The most distinctive feature of this site was a methionine on a helix of the target, a greasy side chain with acidic residues close by on almost every side. The target was a bacterial acyl carrier protein, a small helical protein that carries growing acyl chains during fatty acid synthesis. The binder was a nanobody, and both chains were numbered sequentially from their first residue.

Target sequence: MDRSEILAKIKEVAADKLDADPSDVTEEASFVDDLGADSLDVVELIMGLEDEFGIEISDEEAEKIRTVGDAVTFIAAQK

Starting nanobody: DVQLQASGGGSVQAGGSLRLSCVASQNIFSNNVAGWYRQVPGSQRERVALIFDDLTRYAGSVEGRFTISRDNAKNSIYLQMNNLKPEDSAVYYCRAKAGRSYWGQGTQVTVSS

Folding the sequences together gives this model.
Amino acid sequence: MDRSEILAKIKEVAADKLDADPSDVTEEASFVDDLGADSLDVVELIMGLEDEFGIEISDEEAEKIRTVGDAVTFIAAQK
Amino acid sequence: DVQLQASGGGSVQAGGSLRLSCVASQNIFSNNVAGWYRQVPGSQRERVALIFDDLTRYAGSVEGRFTISRDNAKNSIYLQMNNLKPEDSAVYYCRAKAGRSYWGQGTQVTVSS
Repeated sequence: MDRSEILAKIKEVAADKLDADPSDVTEEASFVDDLGADSLDVVELIMGLEDEFGIEISDEEAEKIRTVGDAVTFIAAQK
Repeated sequence: DVQLQASGGGSVQAGGSLRLSCVASQNIFSNNVAGWYRQVPGSQRERVALIFDDLTRYAGSVEGRFTISRDNAKNSIYLQMNNLKPEDSAVYYCRAKAGRSYWGQGTQVTVSS
């Protein structure tokens, strides 16, 4: 799965879980600061990514995922 | 290793109530997000309710009818389901994320019209 395909899926998950306008979900967007996620939103987002991509994201790894771009990079590294 | 055991499912008529329970083999619910998901054959599991600390979140289709709760002394979470509808019929799974996700084996809920 290439990076642009990963980004498209992450935008879909983020828009759904955060009730965000897809056009606001850019790679530079911070889930908390730009998209308005609270702590439960962030955890639900992480769990949504795990489910969408069939992966596990540890608490340590989740702490490094602050922006949409961070999520794309992490998912791309899982191969 | 953490084991989750879901129970409390069954058959009820529309308008009825059921209370689901999920018991963990160790204290996993007090500091972690936990919740209930449901799955109809041929579809993906959908989130029904989540609880984390004092926060709760519900699917719009169940809000006002279902209540998630936690009892840390019993290592349990619950789902009180009131005013059940046929579209609530599914296998219900409990989940807790503590690093990885742990899933219960599921309990069948069947609501007849």

The methionine was target M47. Near it lay target L40 and V43, also greasy, and the acids D38, D41, E44, E50, D51, E56 and D59. The starting nanobody answered both characters. Its V33, in CDR1, sat against V43 and M47, and its L50 and L55, in CDR2, covered L40. Its positive charges faced the acids: R47 from the framework paired with E44, R57 in CDR2 with D38 and D41, and in CDR3 R95 paired with E50 and D51, K97 with E50, and R100 with E56. Every structure and every outcome below was computed; nothing was measured. Each step changed the current lead, which at the outset was the starting nanobody.

The first step was S101G, in CDR3, and it scored below the current lead by a plain margin. Binder S101 had made only a marginal contact with target E50. The model gave no reliable placement for G101, so the contacts did not settle the matter. One plausible reading is that glycine, having no side chain, removed a small polar group beside an acid. S101 stayed.

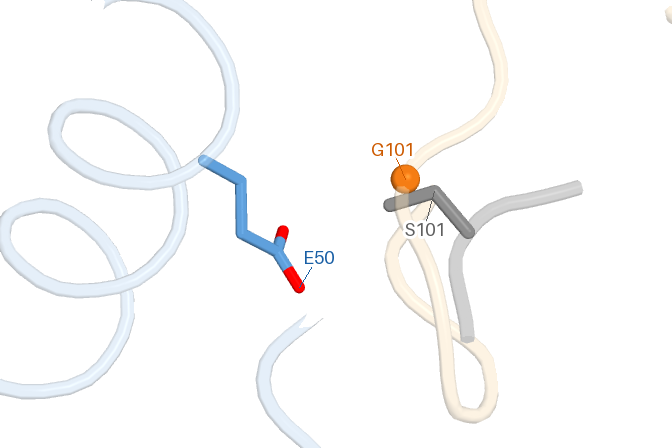
Close-up of S101G beside target E50, with the old side chain in gray, the new one in orange and the target's residues in blue. Dashes in these pictures mark polar contacts in a single prediction; the text follows the consensus of the predictions, so the two can differ.

The next swap, K97R, also in CDR3, was predicted to be neutral. K97 had lain along M47 and E50, formed a salt bridge with E50, and hydrogen-bonded through its side chain to the backbone of I57. R97 kept the M47 contact, the E50 salt bridge and the I57 bond, and added a salt bridge with D59, while its packing against E50 was no longer seen. Both side chains are long and positively charged, which probably explains why the exchange cost nothing. The extra charge pair brought no predicted gain either, and the current lead kept K97.

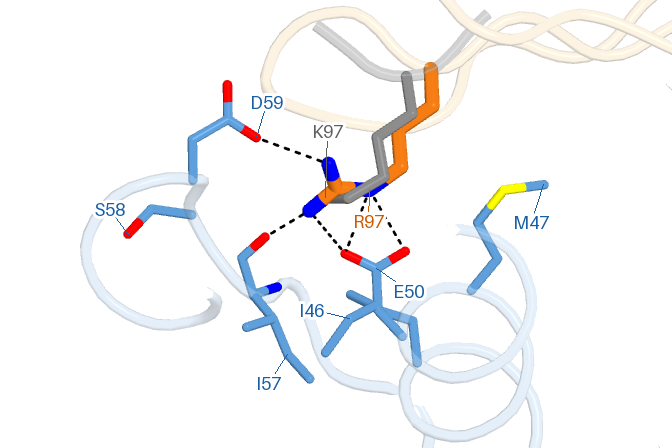
Close-up of K97R with target residues I46, M47, E50, I57, S58 and D59.

T56Q, in CDR2, came out level with the current lead. T56 had only grazed target L40, and Q56 did the same. A longer polar side chain that finds no new partner would be expected to change little, and that is what the model showed. T56 was retained.

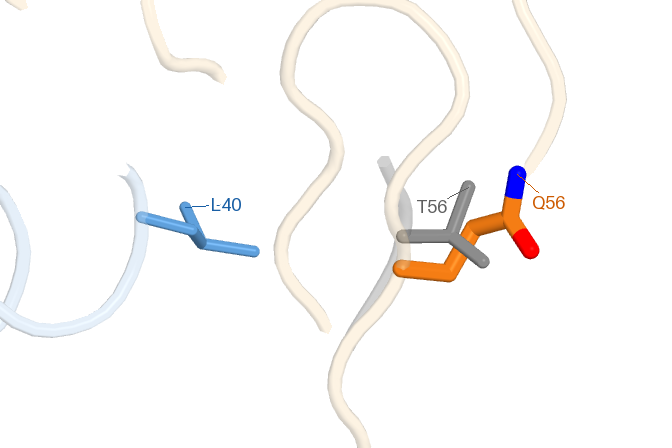
Close-up of T56Q near target L40.

The next step returned to CDR3 with S101D, and the modelled interface deteriorated badly. S101 had touched E50 lightly; D101 had no dependable position in the model, so no specific clash could be named. The likely reason is charge: aspartate is negative, and this part of the target is already crowded with negative side chains. The current lead still carried S101.

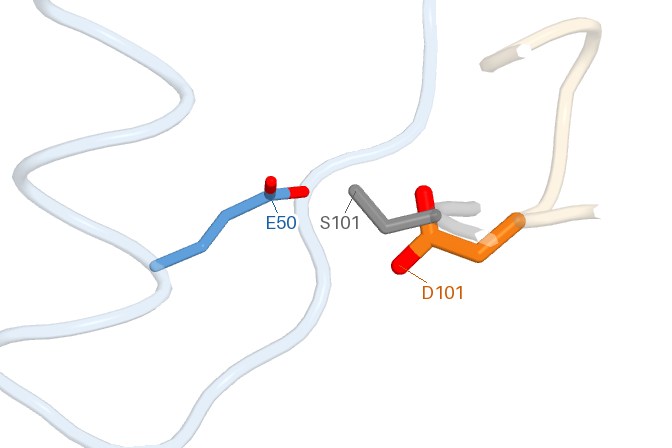
Close-up of S101D beside target E50.

T56K, a second swap at this CDR2 position, was predicted to be neutral. The slight contact between T56 and L40 disappeared, and K56 held no lasting contact with the target. A positive charge might have been expected to help on so acidic a surface, but here it found no stable partner, which probably left it without effect. T56 remained in place.

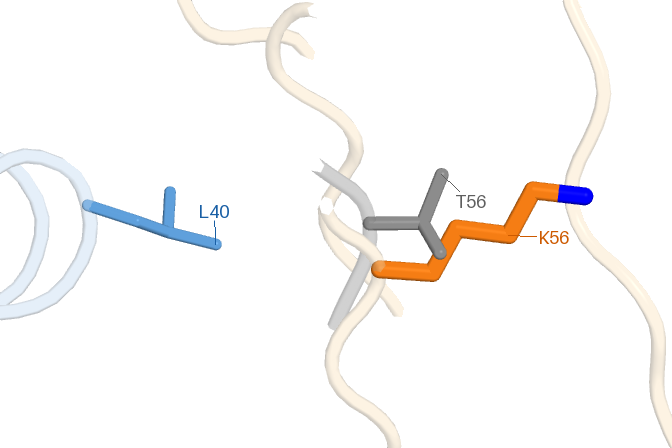
Close-up of T56K near target L40.

R57Y, in CDR2, scored far below the current lead. R57 had paired with D38 and D41 and had also rested against L40. Y57 could not be placed with any confidence, so its new surroundings are unknown. What is certain is that tyrosine carries no positive charge, and losing that charge opposite two aspartates probably accounts for much of the predicted damage. The lead went on with R57.

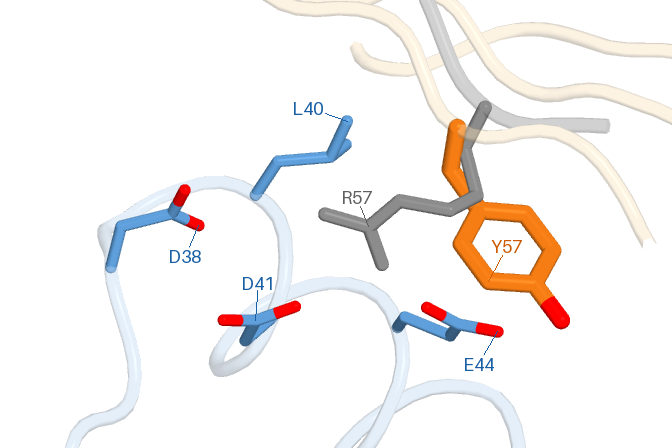
Close-up of R57Y with target residues D38, L40, D41 and E44.

L50R, another CDR2 swap, was predicted to be strongly deleterious. L50 had lain against L40 and against the side chain of E44. The position of R50 was too uncertain to read contacts from. Arginine could in principle have answered the nearby acids, yet the outcome was poor. A cautious inference is that a greasy side chain was needed against L40 and that a large charged one did not replace it. L50 stayed in the lead.

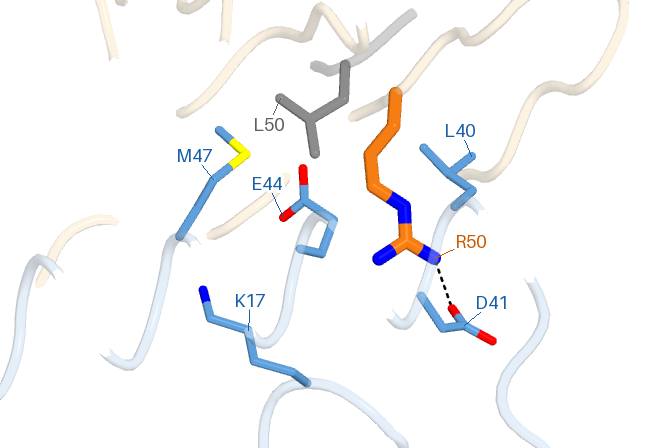
Close-up of L50R with target residues K17, L40, D41, E44 and M47.

R95K, in CDR3, scored plainly below the current lead. R95 had combined two roles, lying against M47 and forming salt bridges with both E50 and D51. K95 keeps the positive charge, but the model did not place it reliably, so it is unclear which of those contacts survived. The result suggests that charge alone was not enough here, and that arginine's larger charged group suited a place between two acids better. R95 was kept.

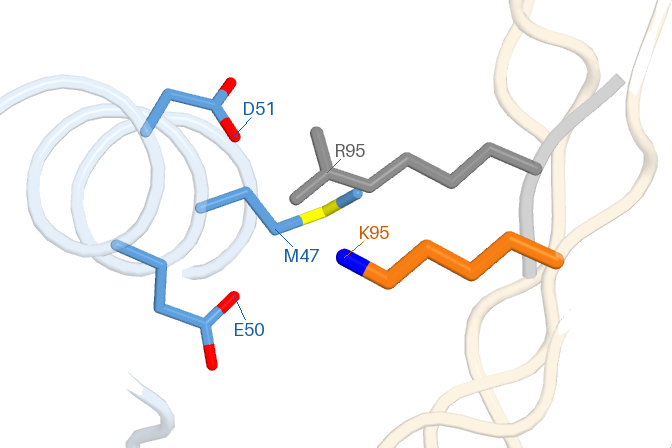
Close-up of R95K with target residues M47, E50 and D51.

With K97Y, in CDR3, the modelled interface deteriorated by a plain margin. Y97 touched more of the greasy surface than K97 had, reaching V43, I46 and M47, and its side chain still hydrogen-bonded to the backbone of I57. Elsewhere, R95 gained a hydrogen bond to the backbone of M47, and S101 gained one to E50. What vanished was the salt bridge between K97 and E50. Since the other contacts were kept or increased, the missing positive charge is the most likely reason for the lower score. K97 stayed.

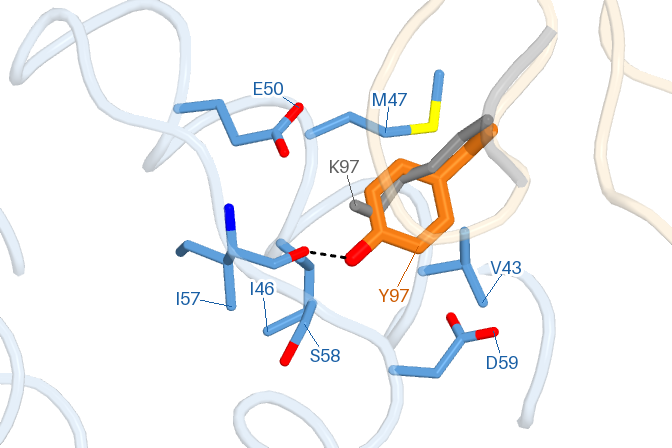
Close-up of K97Y with target residues V43, I46, M47, E50, I57, S58 and D59.

L55S, in CDR2, was predicted to be neutral. L55 had rested against L40, while S55, smaller and polar, kept no lasting contact with the target. Losing a greasy contact without penalty suggests that this one added little to the prediction, perhaps because L50 and R57 also covered L40. The current lead was unchanged, with L55 still present.

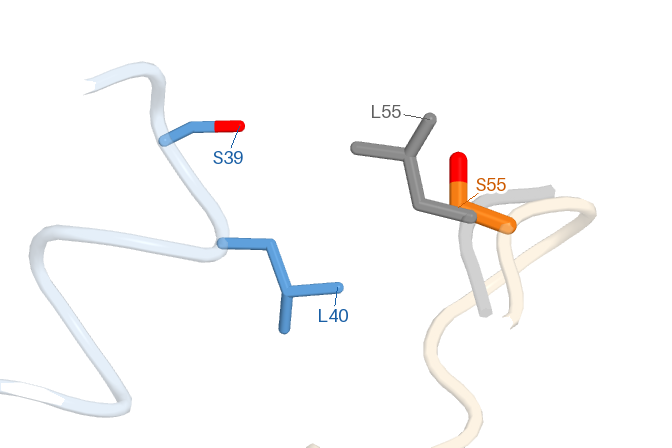
Close-up of L55S with target residues S39 and L40.

S101N, in CDR3, scored above the current lead by a plain margin. Where S101 had only brushed E50, N101 formed a hydrogen bond to E50, and its backbone formed another to E56. F52, in CDR2, now rested against V43, while the contact between K97 and M47 dropped out of the model. Asparagine is polar and uncharged, so it could probably meet an acid without the repulsion expected of aspartate. The shifts elsewhere mean the gain cannot be assigned to one bond. N101 was carried forward in a new current lead.

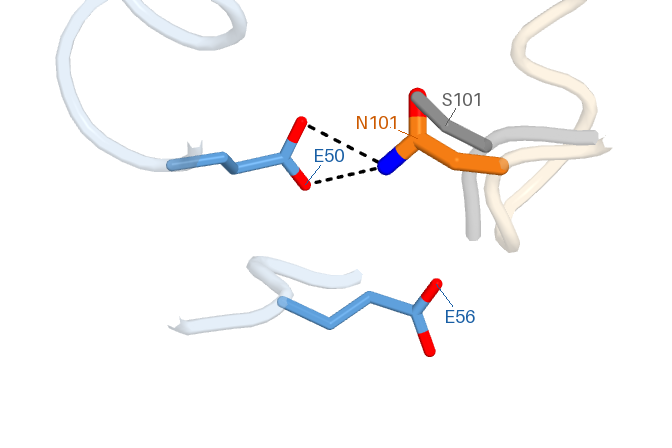
Close-up of S101N with target residues E50 and E56.

R57K, in CDR2, was predicted to be beneficial, again by a plain margin. R57 had paired with D38 and D41 and touched L40. K57 gave up D38 but kept D41, added a salt bridge with E44, lay against both L40 and E44, and hydrogen-bonded through its side chain to the backbone of K17. The positive charge was preserved, and the likely advantage was this broader set of partners. The current lead now carried K57 together with N101.

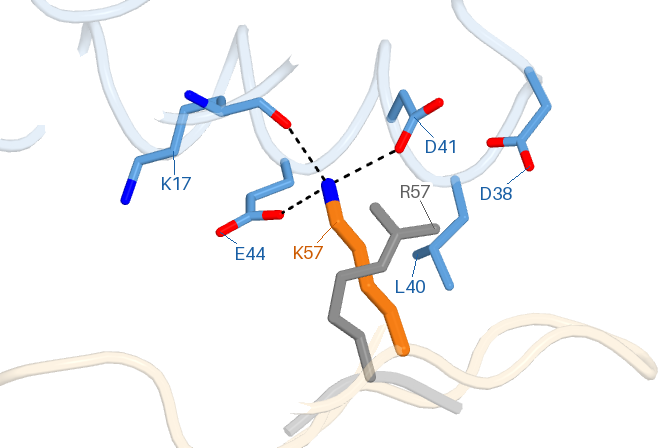
Close-up of R57K with target residues K17, D38, L40, D41 and E44.

F52L, in CDR2, improved the modelled interface by a plain margin. F52 had lain against V43; L52 lay against L40 instead. Both side chains are greasy, so the character of the contact was unchanged while its partner and the size of the side chain differed. A smaller side chain may have fitted better beside L40, but the contacts alone do not show why that should be worth more than touching V43. L52 joined K57 and N101 in the current lead.

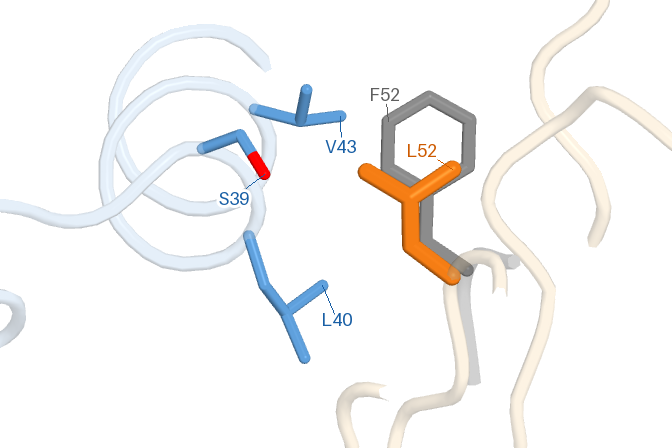
Close-up of F52L with target residues S39, L40 and V43.

G99Y, in CDR3, scored plainly below the current lead. G99 had made only faint contact with I57 and D59, and Y99 made no lasting contact with the target at all. Nearby, R100 lost its packing against E56. A bulky aromatic ring in place of glycine probably disturbed the loop without earning a contact in return. G99 was retained.

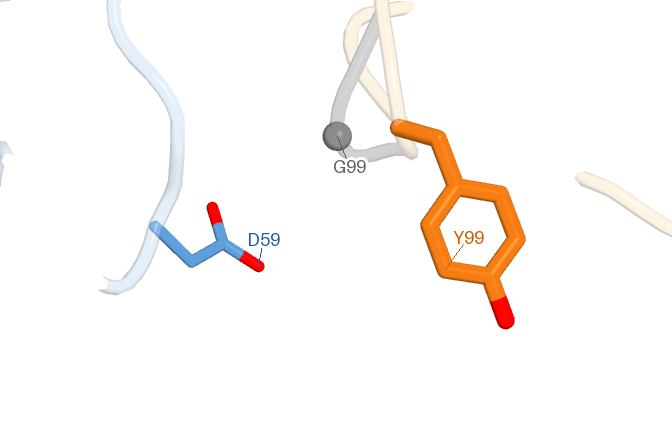
Close-up of G99Y near target D59.

R95F, in CDR3, was predicted to be strongly deleterious. F95 kept the contact with M47 but could not form the salt bridges that R95 had made with E50 and D51. Other parts shifted too: V33 moved from M47 to L40, Y37 came against M47 and R47 against E44, while K57 lost its bond to the backbone of K17 and its salt bridge with E44. The most probable cause is the lost charge beside two acids, which the aromatic contact with M47 did not repay. R95 remained.

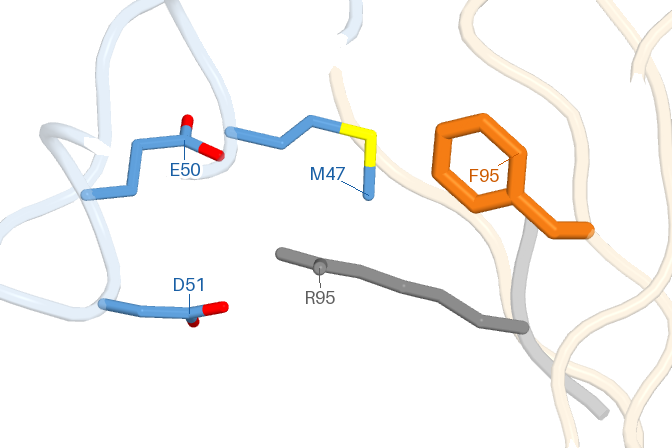
Close-up of R95F with target residues M47, E50 and D51.

K97H, in CDR3, scored far below the current lead. H97 still lay against M47 and E50 and formed a hydrogen bond to E50, but the salt bridge with E50 and the side-chain bond to the backbone of I57 were both gone. V33 gained contact with L40, and R100 lost its packing against E56. Histidine is shorter than lysine and mostly uncharged near neutral pH, so a hydrogen bond probably made a poor substitute for a full charge pair. The lead kept K97.

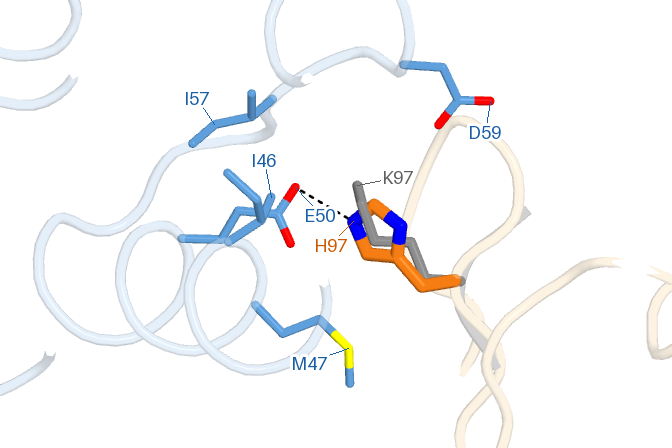
Close-up of K97H with target residues I46, M47, E50, I57 and D59.

R95I, in CDR3, caused the modelled interface to deteriorate badly. I95 held on to M47 but lost both salt bridges, with E50 and with D51. Y37 moved in against M47 and D51 and hydrogen-bonded to D51, yet V33 lost M47, K97 lost its packing against E50, and K57 lost its bond to the backbone of K17. As with phenylalanine, a greasy contact probably could not stand in for the missing positive charge. R95 was kept.

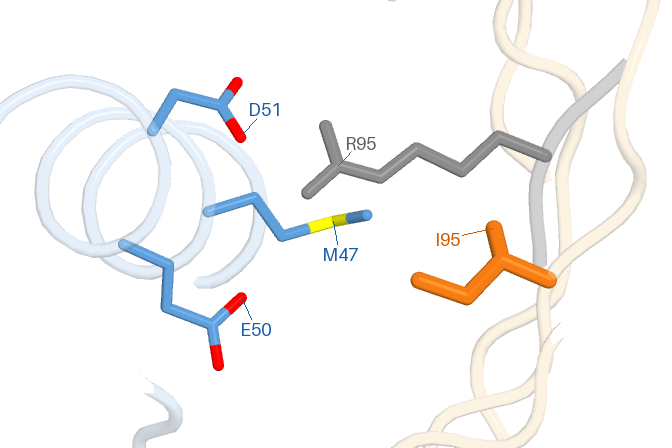
Close-up of R95I with target residues M47, E50 and D51.

N101K, in CDR3, was predicted to be strongly deleterious. N101 had bonded to E50 through its side chain and to E56 through its backbone. K101 exchanged these for a salt bridge with D51 and a side-chain hydrogen bond to the backbone of I55. The new charge did find an acid, so charge pairing alone does not explain the result; losing both earlier bonds is the likelier reason. N101 stayed in the current lead.

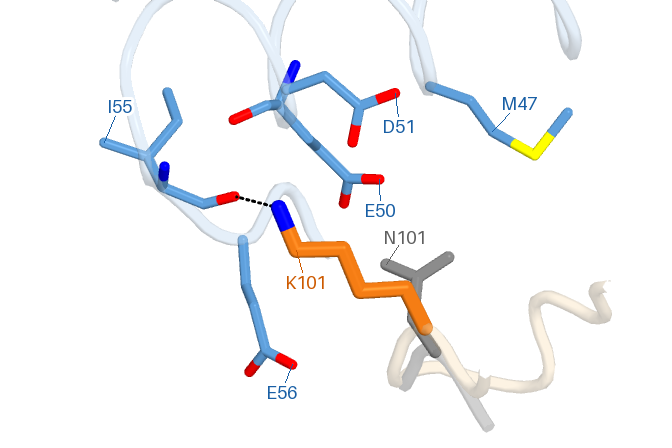
Close-up of N101K with target residues M47, E50, D51, I55 and E56.

The best design overall was therefore the lead carrying S101N + R57K + F52L, which scored far above the starting nanobody. Its modelled interface was a confident one.

Final nanobody: DVQLQASGGGSVQAGGSLRLSCVASQNIFSNNVAGWYRQVPGSQRERVALILDDLTKYAGSVEGRFTISRDNAKNSIYLQMNNLKPEDSAVYYCRAKAGRNYWGQGTQVTVSS

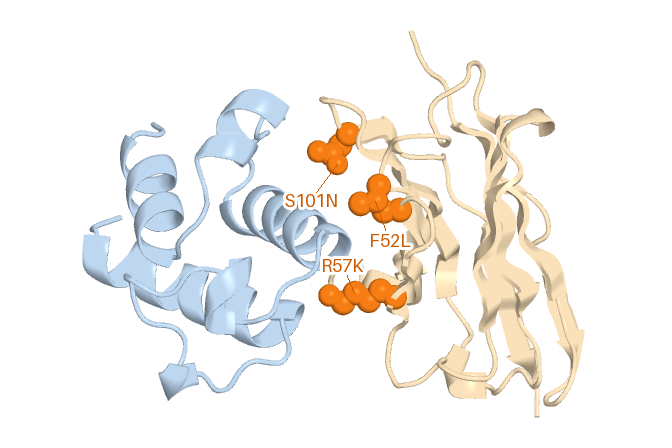
The whole final complex, with the target in pale blue, the binder in pale orange and the side chains that differ from the start shown as orange spheres.

Taken together, the predictions favored a binder that set a few greasy side chains on L40, V43 and M47 and surrounded them with well-placed positive charges. Position 95 was the most demanding: arginine touched M47 and paired with E50 and D51, lysine scored lower, and phenylalanine and isoleucine scored far lower. Position 97 wanted a long, positive side chain. Lysine and arginine were equivalent there, while tyrosine and histidine, which lost the salt bridge with E50, both did worse.

Position 57 also favored a positive charge, with lysine above arginine and tyrosine far below the arginine it replaced. At position 101 a polar, uncharged asparagine was favored over serine. Glycine, aspartate and lysine all scored below the residue they replaced, so neither a negative nor a positive charge was welcome there.

Among the greasy positions, L50 did not tolerate arginine, and leucine was preferred to phenylalanine at position 52, for reasons the contacts left open. L55 could become serine without a predicted cost, and position 56 accepted glutamine or lysine with no change, so these two offered little leverage. V33 and R47 kept useful-looking contacts but were never varied, so their importance remains untested.

For this target, the predictions advise against giving up the positive charges that face E50, D51 and D41, against adding a negative charge near E50, and against placing a bulky ring at position 99. They also caution that a new salt bridge is not a gain in itself: K97R added one without benefit, and N101K added one and still scored far lower.